The binder covers a surface made mostly of β-strands on the proteinase inhibitor I42 chagasin domain-containing protein from Actinomycetes. One stretch displays a row of glutamates, while neighbouring strands offer alanines, a histidine, a threonine and an arginine.

Target sequence: MADYVIEHAAAEVELETKPGETVLVVLEENATTGFRWAVAVAEGPVETVSSEYSPSAPGRPGAGGSREICLRTTRSGAAHVRLELARSWSGEIVDTMQITLRVS

The starting binder is an antibody Fv: VH: QVQLQQSGADLVRPGASVKLSCTASGFSMYYSFIHWVKQRPEQGLEWIGRIIPGQGSTKYAPKFQDKATLTADTSSNTAYLQLSSLTSEDTAVYYCGRGLSIKSWGQGTTLTVSS VL: DIVMTQSQKLMSTSVGDRVSITCKASQIDDSFVAWYQQKPGQSPKPLIYLASIRYTGVPDRFTGSGSGTDFTLTINNVQSDDLADYFCLQYFTDILTFGAGTKLELK

The predicted pose of the binder on its target:
């Protein structure tokens, strides 16, 4: 279980964590649109542990699924992560999320 | 549009306490570092402390540890700076700010402590 | 506490000049330095974060540089609108500290 769970209710999220703690980012993503959430920038003592997509339930055509990106802090300091919802073939960005971590 | 709106100017007597407010629009304070900064007339900037409202986490500069109390009400999207045992040294403009690097600033509240 | 020293309190310049404002940290800082501009009666305006990254809307003539203990805000092609006080901030530690400020004025 992640130490923190955040949703894309806010474009910018700032948290204080301890070294080694995990942050699970839960994002709406509709695979049929071609747009995918990805880590575009990761600076400081943070690493991406996983990125997993869960489609919508059966019987809901065109409904979006979710993308779960797990981040882990590694050492004291400040970390900055920018997530982008982008279409890989065009590079078009339609949404972003910024996560700032004070690791202490 | 991100804004931090601070309470109006206040005139108080020595020995009293005061509570200054900072209300956010265009973002939720819940996931934000909210800082308070003091600036005496014609002086530099002094960091008082910060709060992370969603975590209830506070940090204070040592100088302000016994002077300032930071609180927030996430339902009203408002942060507060309480100053106690006021003296003339507390006469200043007080700013609130958003972000780890303090990337957004309120307009400031002028506090005057006078007999 | 990390002390941020701006050794120049007042700097005189001319429009079109290049000016460098320095800030020295009392300890090694991992580039968590910000710069602000402040005019009389106004809130500080953010210019630079992470020592060298401009905030959106900040003109290219403002550049930040430095690492370790020595940080610099450089203003190229100074304009009259750039005449203000400039402050550095360290946010490497949990206790943030500002430099005392540098006033930039016209010769």
């Amino acid at each position: 279980m992640a130490d923190y769970v955040i949703e894309h209710a806010a474009a910018e999220v700032e948290l204080e964590t301890k070294p080694g703690e995990t942050v699970l980012v839960v994002l709406e993503e509709n695979a049929t649109t071609g747009f995918r959430w990805a880590v575009a920038v990761a600076e400081g003592p943070v690493e991406t542990v996983s990125s997993e997509y869960s489609p919508s339930a059966p019987g809901r055509p065109g409904a979006g699924g979710s993308r779960e990106i797990c981040l882990r802090t590694t050492r004291s300091g400040a970390a900055h992560v920018r997530l982008e919802l982008a279409r890989s073939w065009s590079g078009e960005i339609v949404d972003t999320m910024q996560i700032t971590l004070r690791v202490s | 549009q991100v804004q931090l709106q601070q309470s109006g100017a206040d005139l108080v007597r020595p020995g009293a306490s005061v509570k200054l407010s900072c209300t956010a629009s265009g973002f939720s304070m819940y996931y934000s570092f909210i800082h308070w900064v003091k600036q005496r007339p014609e002086q530099g900037l002094e960091w008082i402390g910060r709060i992370i409202p969603g975590q209830g986490s506070t940090k204070y500069a040592p100088k302000f540890q016994d002077k300032a109390t930071l609180t927030a009400d996430t339902s009203s999207n408002t942060a507060y700076l309480q100053l106690s045992s006021l003296t003339s040294e507390d006469t200043a403009v007080y700013y609130c700010g958003r972000g780890l690097s303090i990337k957004s600033w309120g307009q400031g509240t002028t506090l005057t402590v006078s007999s | 506490d990390i002390v941020m020293t701006q050794s120049q309190k007042l700097m005189s310049t001319s429009v079109g000049d290049r000016v460098s404002i320095t800030c020295k940290a009392s300890q090694i800082d991992d580039s968590f330095v910000a710069w602000y501009q402040q005019k009389p009666g106004q809130s500080p305006k953010p210019l630079i974060y992470l020592a060298s990254i401009r905030y959106t809307g900040v003109p290219d003539r403002f550049t930040g540089s430095g690492s370790g203990t020595d940080f610099t805000l450089t203003i190229n092609n100074v304009q009259s609108d750039d005449l203000a006080d400039y402050f550095c901030l360290q946010y490497f530690t949990d206790i943030l500290t500002f430099g005392a400020g540098t006033k930039l004025e016209l010769k």

Heavy- and light-chain residues carry the prefixes H: and L:, and target residues carry none. Numbering is sequential along each chain and follows no antibody scheme. All structures here are predicted, and every verdict on binding is computed from their interfaces rather than measured.

At the outset, the heavy chain follows the glutamates. H:Arg98 and H:Lys103 form salt bridges with Glu12, the backbones of H:Tyr31, H:Phe33 and H:Leu100 hydrogen-bond to Glu14, and H:Arg50 pairs with Glu16. The light chain rests on Ala78 and His80 and holds Arg102 with CDR-L3. Each mutant is built from and compared with the reference, the best design so far.

The first mutant combines H:serine 57 to tyrosine, H:glycine 99 to histidine, L:phenylalanine 32 to tyrosine and L:phenylalanine 92 to aspartate. Predicted binding is much weaker. In the reference, H:Ser57 hydrogen-bonds to Glu16, H:Gly99 grazes Glu14, L:Phe32 rests on Ala78, and the L:Phe92 backbone bonds to Arg102. Enlarging two small heavy-chain residues may crowd the glutamates, but the mutant cannot be placed reliably on the target, and no single mutation can be blamed.

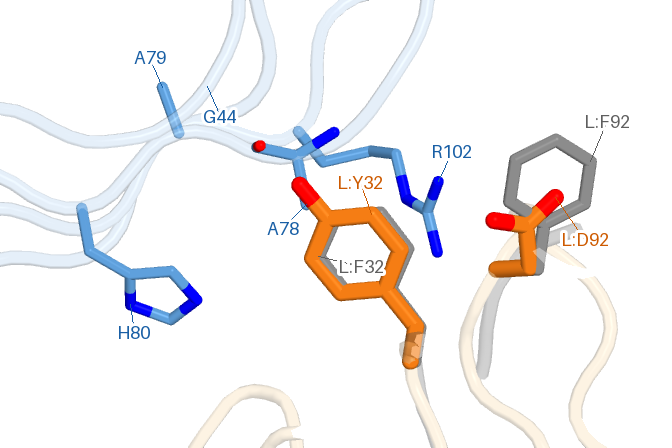
L:phenylalanine 32 to tyrosine and L:phenylalanine 92 to aspartate are overlaid on the reference pose near Ala78, His80 and Arg102, with old side chains gray, new ones orange and target residues blue. The close-ups each come from a single predicted structure, whose polar contacts are dashed; some don't hold up in repeat predictions, and the text doesn't count them.

Pairing H:glutamine 55 to lysine with L:phenylalanine 32 to tyrosine is predicted to impair binding severely. H:Gln55 lies against Leu15 and Glu16 and hydrogen-bonds to the Glu16 backbone. Lysine might seem suited to an acidic neighbour, yet it lacks glutamine's amide, while tyrosine adds a hydroxyl to the ring beside Ala78. With no trustworthy model of this complex, either could be responsible.

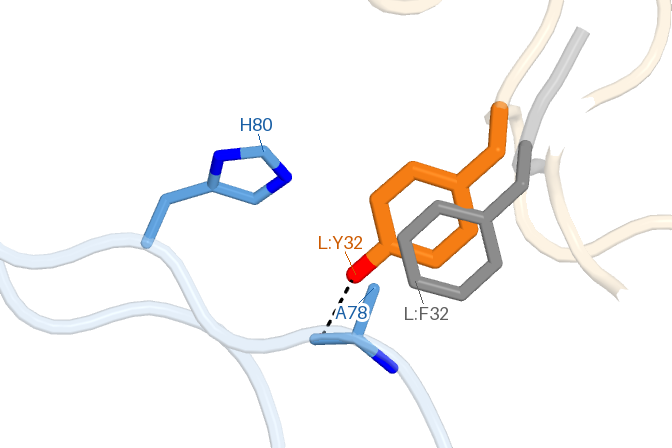
L:phenylalanine 32 to tyrosine is shown beside Ala78 and His80.

On its own, H:serine 32 to proline is predicted to destabilize the complex greatly. The serine only brushes Glu14, but both its neighbours bond to that residue through their backbones. Proline restricts the main chain and may distort this part of CDR-H1, although the mutant's placement is too uncertain to show it.

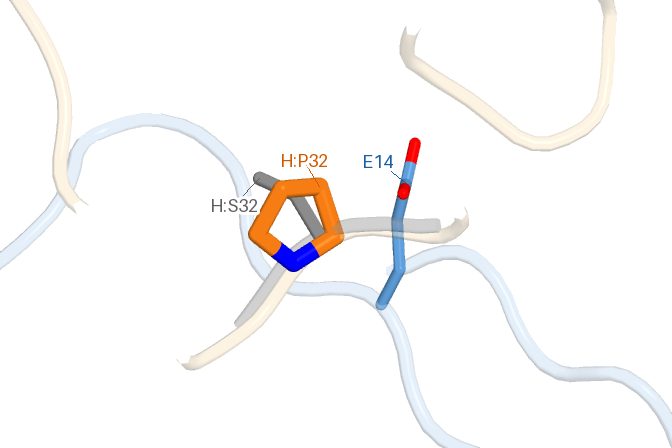
H:serine 32 to proline is shown next to Glu14.

Changing L:aspartate 94 to glutamate leaves predicted binding about the same, and the reference stands. The longer side chain loses the salt bridge to Arg102 and stays near the like charge of Glu16. This salt bridge therefore seems to bring little net benefit here.

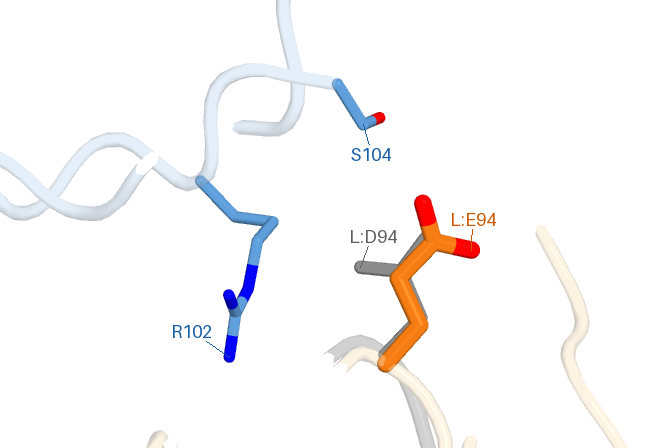
L:aspartate 94 to glutamate appears with Arg102 and Ser104.

A mutant carrying H:phenylalanine 33 to leucine and H:leucine 100 to phenylalanine is predicted to bind far worse. In the reference, H:Phe33 spans Glu14, Leu15 and Arg102, while H:Leu100 leans on Thr100. Losing the central ring at H:33 is a plausible cause, but the two mutations are not separated and no dependable arrangement emerges.

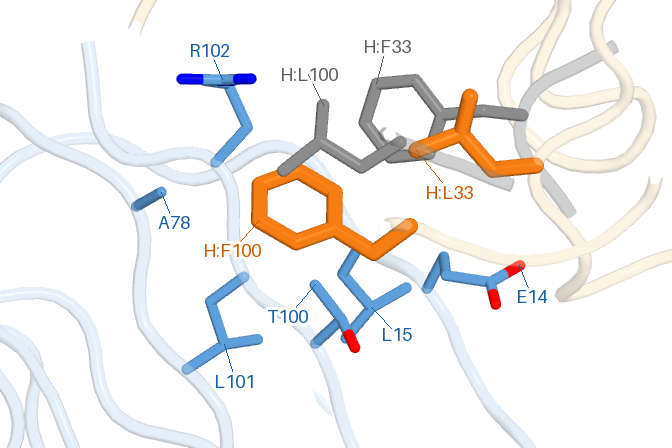
H:phenylalanine 33 to leucine and H:leucine 100 to phenylalanine are drawn among Glu14, Leu15, Thr100 and Arg102.

With H:glutamine 55 to leucine, L:phenylalanine 32 to glutamate, L:leucine 50 to tryptophan and L:threonine 93 to serine, predicted binding is much weaker. These mutations remove the amide that bonds to Glu16, put a charge where a ring covers Ala78, add bulk against His80, and trim a residue whose backbone holds Arg102. Any might contribute, and the new contacts cannot be established.

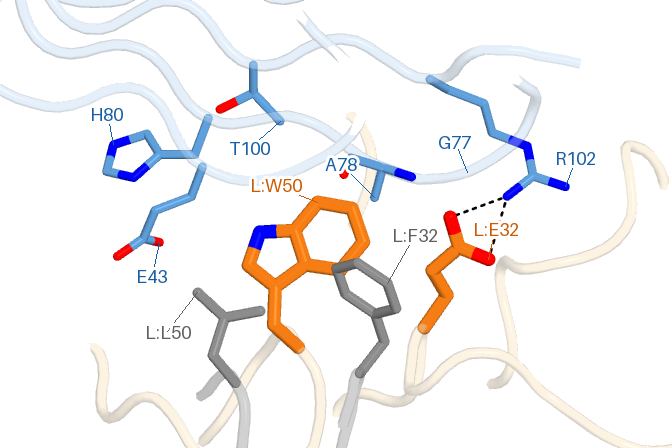
L:leucine 50 to tryptophan and L:phenylalanine 32 to glutamate are shown with Glu43, Ala78 and His80.

Together, H:serine 32 to tyrosine, H:leucine 100 to phenylalanine, L:serine 31 to lysine and L:phenylalanine 92 to aspartate are predicted to improve binding, and all four enter the reference. Where serine hardly meets the target, H:Tyr32 lies along Glu12 and Glu14 and hydrogen-bonds to the Glu12 backbone. H:Phe100 keeps leucine's backbone bond to Glu14 and extends its packing from Thr100 to Glu14, Ala78, Leu101 and Arg102. L:Asp92 retains the backbone bond to Arg102 and adds a main-chain bond with Ala78, while L:Lys31 makes no lasting contact. The new rings probably suit the flat strand surface and the methylene groups of its charged side chains, though the gain belongs to the whole set.

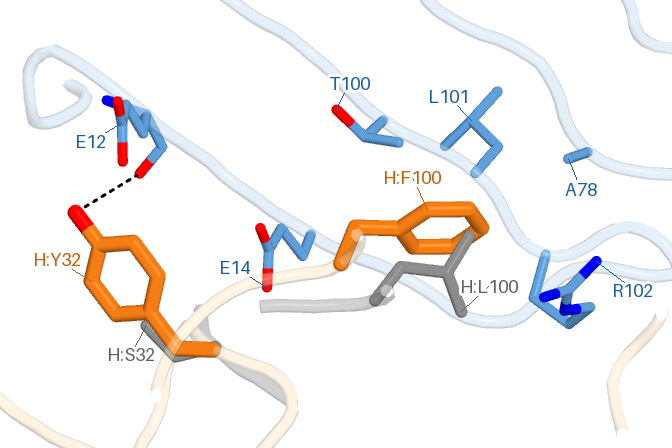
H:leucine 100 to phenylalanine and H:serine 32 to tyrosine appear with Glu12, Glu14, Ala78, Thr100, Leu101 and Arg102.

The combination of H:glycine 99 to valine, H:phenylalanine 100 to valine, L:phenylalanine 32 to glutamine and L:tyrosine 49 to phenylalanine is predicted to destabilize the complex severely. It removes two broadly engaged rings, H:Phe100 and L:Phe32, the latter now covering Glu43, Ala78, Ala79 and His80. H:Gly99 and the framework residue L:Tyr49 merely skim Glu14 and Gln98, respectively. Lost packing or a stiffer CDR-H3 could explain why no convincing binding mode is found.

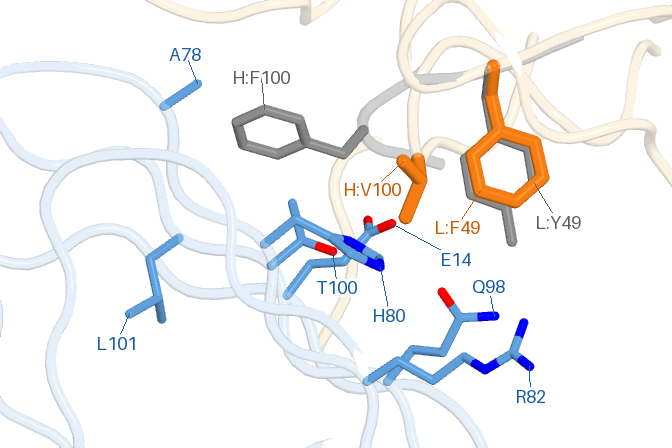
H:phenylalanine 100 to valine and L:tyrosine 49 to phenylalanine are overlaid on the reference pose near Glu14, Ala78, Gln98 and Thr100.

After the single mutation L:isoleucine 53 to glutamate, predicted binding is stronger, and this mutant becomes the reference. Neither side chain at this CDR-L2 position touches the target consistently, so direct contacts do not explain the gain.

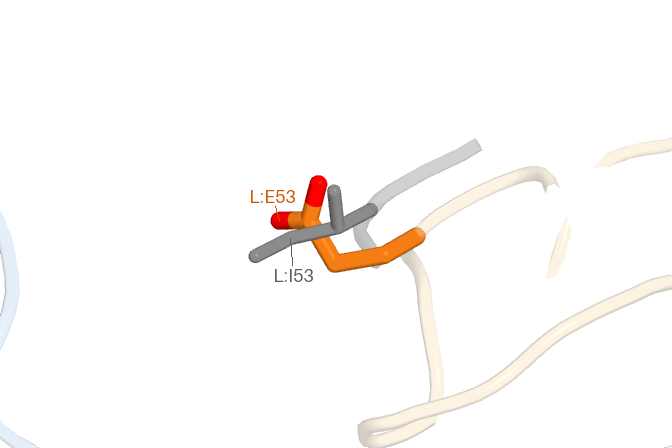
L:isoleucine 53 to glutamate is shown with no target residue near enough to draw.

Mutating H:glycine 99 to tyrosine is predicted to impair binding greatly. Glycine scarcely reaches Glu14, whereas tyrosine lies against both Glu12 and Glu14. The bonds from H:Tyr32 to Glu12 and from L:Asp92 to Ala78, absent in the current reference, reappear, but H:Phe100 loses its packing against Glu14. The added contacts give little hint of the outcome, and CDR-H3 may depend on glycine's small size or flexibility.

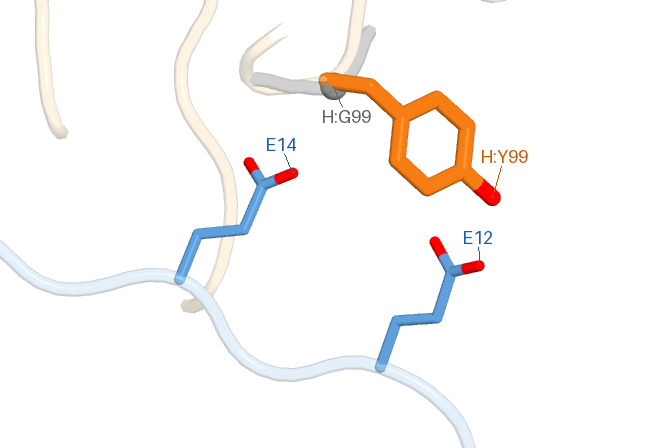
H:glycine 99 to tyrosine is drawn beside Glu12 and Glu14.

The mutant with H:glutamine 55 to proline and L:aspartate 94 to glutamate is predicted to bind worse. Proline gives up both packing and hydrogen bonding at Glu16, and L:Glu94 touches Arg102 without a salt bridge. Elsewhere, gains such as an H:Arg98 bridge to Glu12 come with losses that include the L:Asp29 bridge to Arg75. Because the light-chain mutation alone is about neutral in the starting design, proline is the likelier cause.

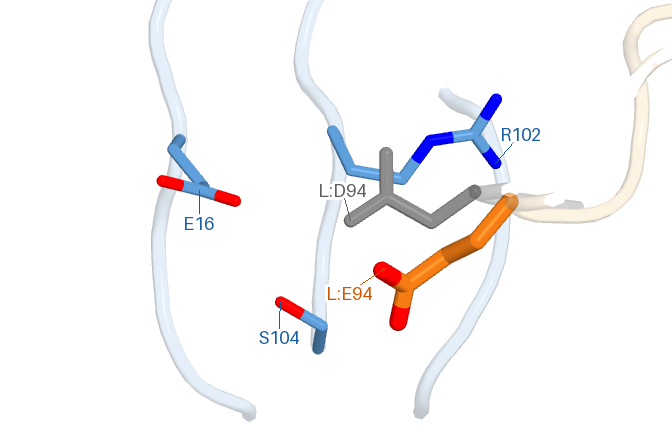
L:aspartate 94 to glutamate is shown with Glu16, Arg102 and Ser104.

Adding one hydroxyl, through H:phenylalanine 33 to tyrosine, makes predicted binding much weaker. The ring keeps its contacts with Glu14 and Leu15 and gains a hydrogen bond to the Leu15 backbone, but it leaves Arg102. The bridge between L:Asp29 and Arg75 also disappears. Accommodating the hydroxyl may shift a closely fitted ring, at a cost the new bond does not repay.

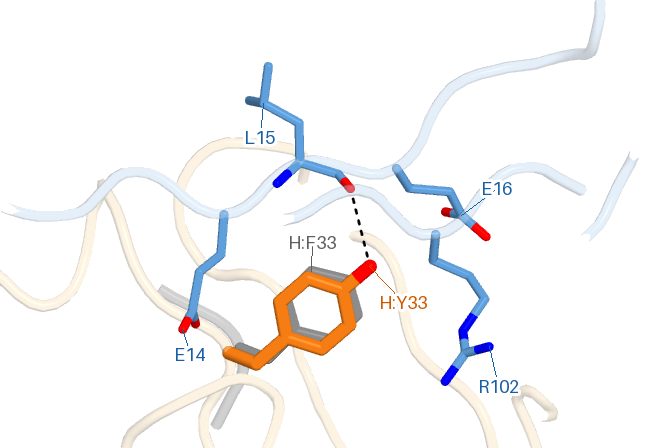
H:phenylalanine 33 to tyrosine appears among Glu14, Leu15, Glu16 and Arg102.

Joining H:phenylalanine 33 to leucine with L:aspartate 94 to histidine is predicted to destabilize the complex greatly. Both original residues touch Arg102, one with a ring and the other with a carboxylate, and the mutant has no well-defined position on the target. Leucine at H:33 again accompanies a large loss, which suggests that it cannot stand in for the ring, though histidine may share the blame.

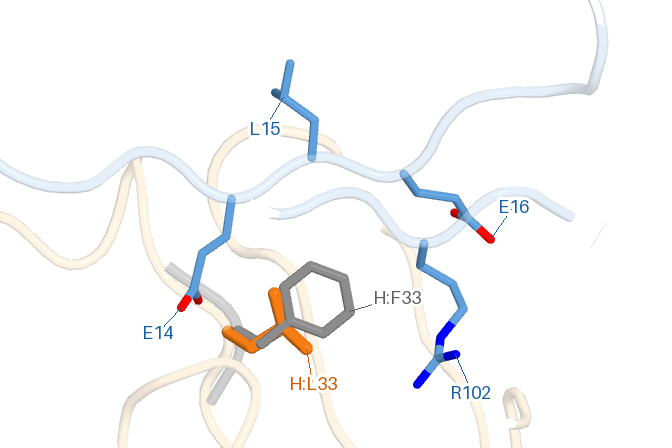
H:phenylalanine 33 to leucine is overlaid on the reference pose beside Glu14, Leu15, Glu16 and Arg102.

Another mutant brings together H:serine 57 to alanine, H:glycine 99 to arginine, L:phenylalanine 32 to tyrosine and L:aspartate 94 to asparagine. It is predicted to bind far worse. H:Arg99 forms salt bridges with Glu12 and Glu14, but H:Lys103 loses its own with Glu12, and H:Phe100 no longer lies against Glu14 or Leu101. H:Ala57 drops the hydrogen bond to Glu16, L:Tyr32 covers only Ala78, and L:Asn94 trades the Arg102 salt bridge for a hydrogen bond to Ser104. The new charge pairs apparently fail to offset these scattered losses.

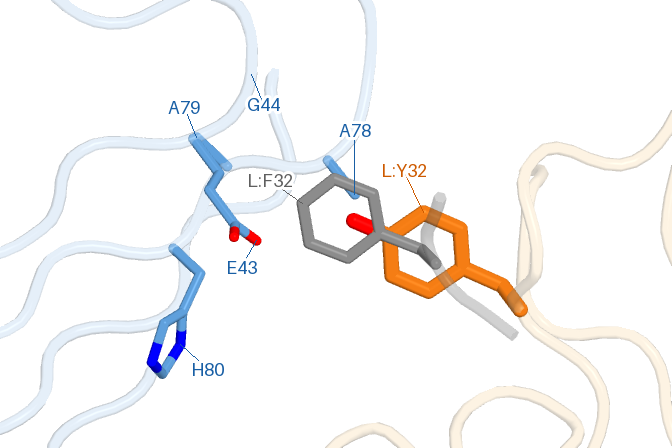
L:phenylalanine 32 to tyrosine is drawn with Glu43, Gly44, Ala78, Ala79 and His80.

For H:phenylalanine 33 to histidine, H:lysine 103 to tyrosine, L:tyrosine 49 to threonine and L:leucine 50 to tyrosine, predicted binding is much weaker. The central ring becomes smaller and more polar, Glu12 loses a positive partner, and the residues facing Gln98 and His80 change shape. The modelled complex is too uncertain to tell these effects apart.

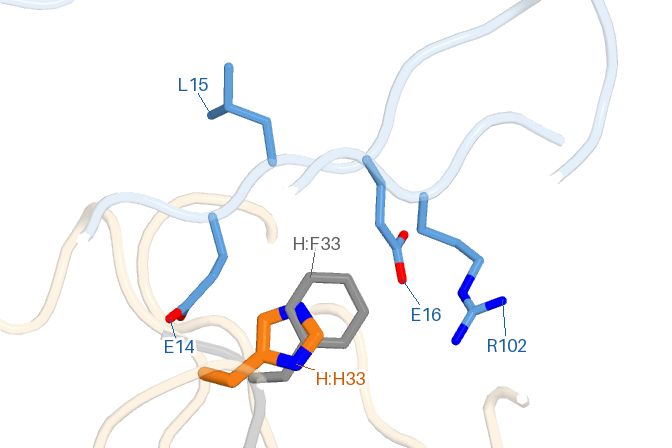
H:phenylalanine 33 to histidine is shown among Glu14, Leu15, Glu16 and Arg102.

By itself, H:phenylalanine 100 to glycine is predicted to impair binding severely. Glycine has nothing to replace the ring's packing against Glu14, Ala78, Thr100, Leu101 and Arg102, and no reliable complex results. The side chain appears to be an anchor, although extra loop flexibility may add to the loss.

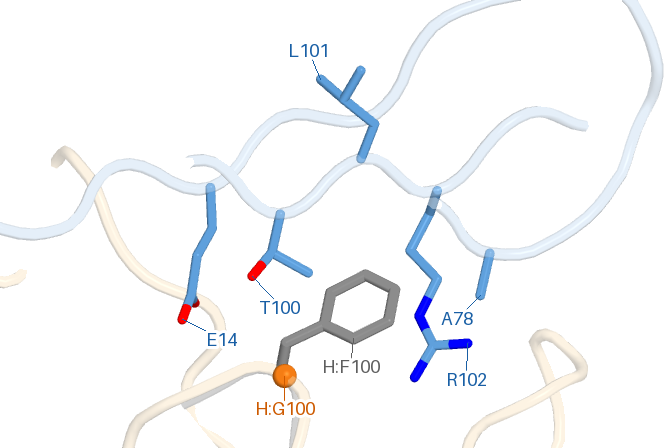
H:phenylalanine 100 to glycine appears with Glu14, Ala78, Thr100, Leu101 and Arg102.

The pair H:isoleucine 52 to leucine and L:threonine 93 to tryptophan is predicted to stabilize the complex, and both are kept. Isoleucine touches Glu16 alone, whereas leucine, branching farther from the backbone, also reaches Leu15. L:Trp93 loses threonine's backbone bond to Arg102 and only grazes it. H:Arg98 regains its bridge to Glu12, while Glu14 loses its main-chain bond with H:Tyr31 and its packing with H:Phe100. A closer fit at H:52 may help, but these mixed changes do not settle which mutation matters.

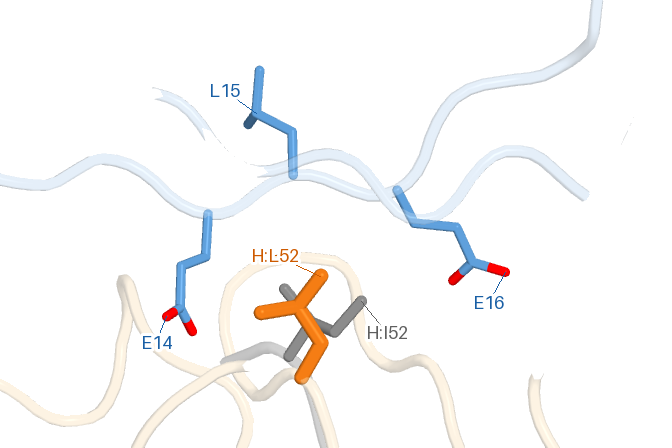
H:isoleucine 52 to leucine is drawn beside Glu14, Leu15 and Glu16.

This last mutant is the best design overall, with a confidently modelled interface and predicted binding far stronger than at the start. It carries H:Tyr32, H:Leu52, H:Phe100, L:Lys31, L:Glu53, L:Asp92 and L:Trp93.

Final sequence: VH: QVQLQQSGADLVRPGASVKLSCTASGFSMYYYFIHWVKQRPEQGLEWIGRILPGQGSTKYAPKFQDKATLTADTSSNTAYLQLSSLTSEDTAVYYCGRGFSIKSWGQGTTLTVSS VL: DIVMTQSQKLMSTSVGDRVSITCKASQIDDKFVAWYQQKPGQSPKPLIYLASERYTGVPDRFTGSGSGTDFTLTINNVQSDDLADYFCLQYDWDILTFGAGTKLELK

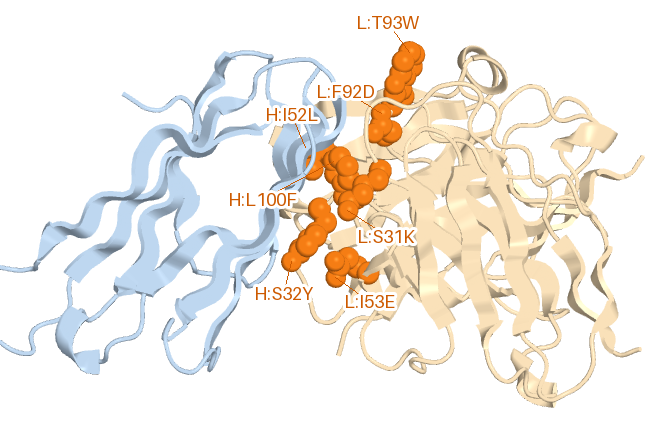
The whole final complex is shown with the target pale blue, the binder pale orange and side chains that differ from the start as orange spheres.

Against this target, the predictions favor aromatic rings laid across the strands and surrounded by matching charges. The clearest evidence is for phenylalanine at H:33, over Glu14, Leu15 and Arg102, and at H:100, over Ala78 and Thr100 through Arg102. H:Tyr32 on Glu12 and Glu14, H:Leu52 on Leu15 and Glu16, and L:Phe32 and L:Leu50 around Glu43 and His80 extend the packing, although their separate contributions are not isolated.

In the favored design, H:Arg98 and H:Lys103 meet Glu12, while H:Arg50 and the polar H:Gln55 and H:Ser57 meet Glu16. L:Lys31 now pairs with Glu43, L:Asp29 and L:Asp30 pair with Arg75, and the CDR-L3 backbone and L:Asp94 hold Arg102. Glutamate is also preferred at L:53, without an evident contact.

The predictions disfavor proline at H:32 and probably H:55, bulk in place of H:Gly99, removal of the H:100 side chain, and even a hydroxyl on H:Phe33. Every mutant that replaces L:Phe32 is also predicted to bind far worse, though always with other mutations present. An extra hydrogen bond or salt bridge is not expected to help when it comes at the expense of the central rings' fit.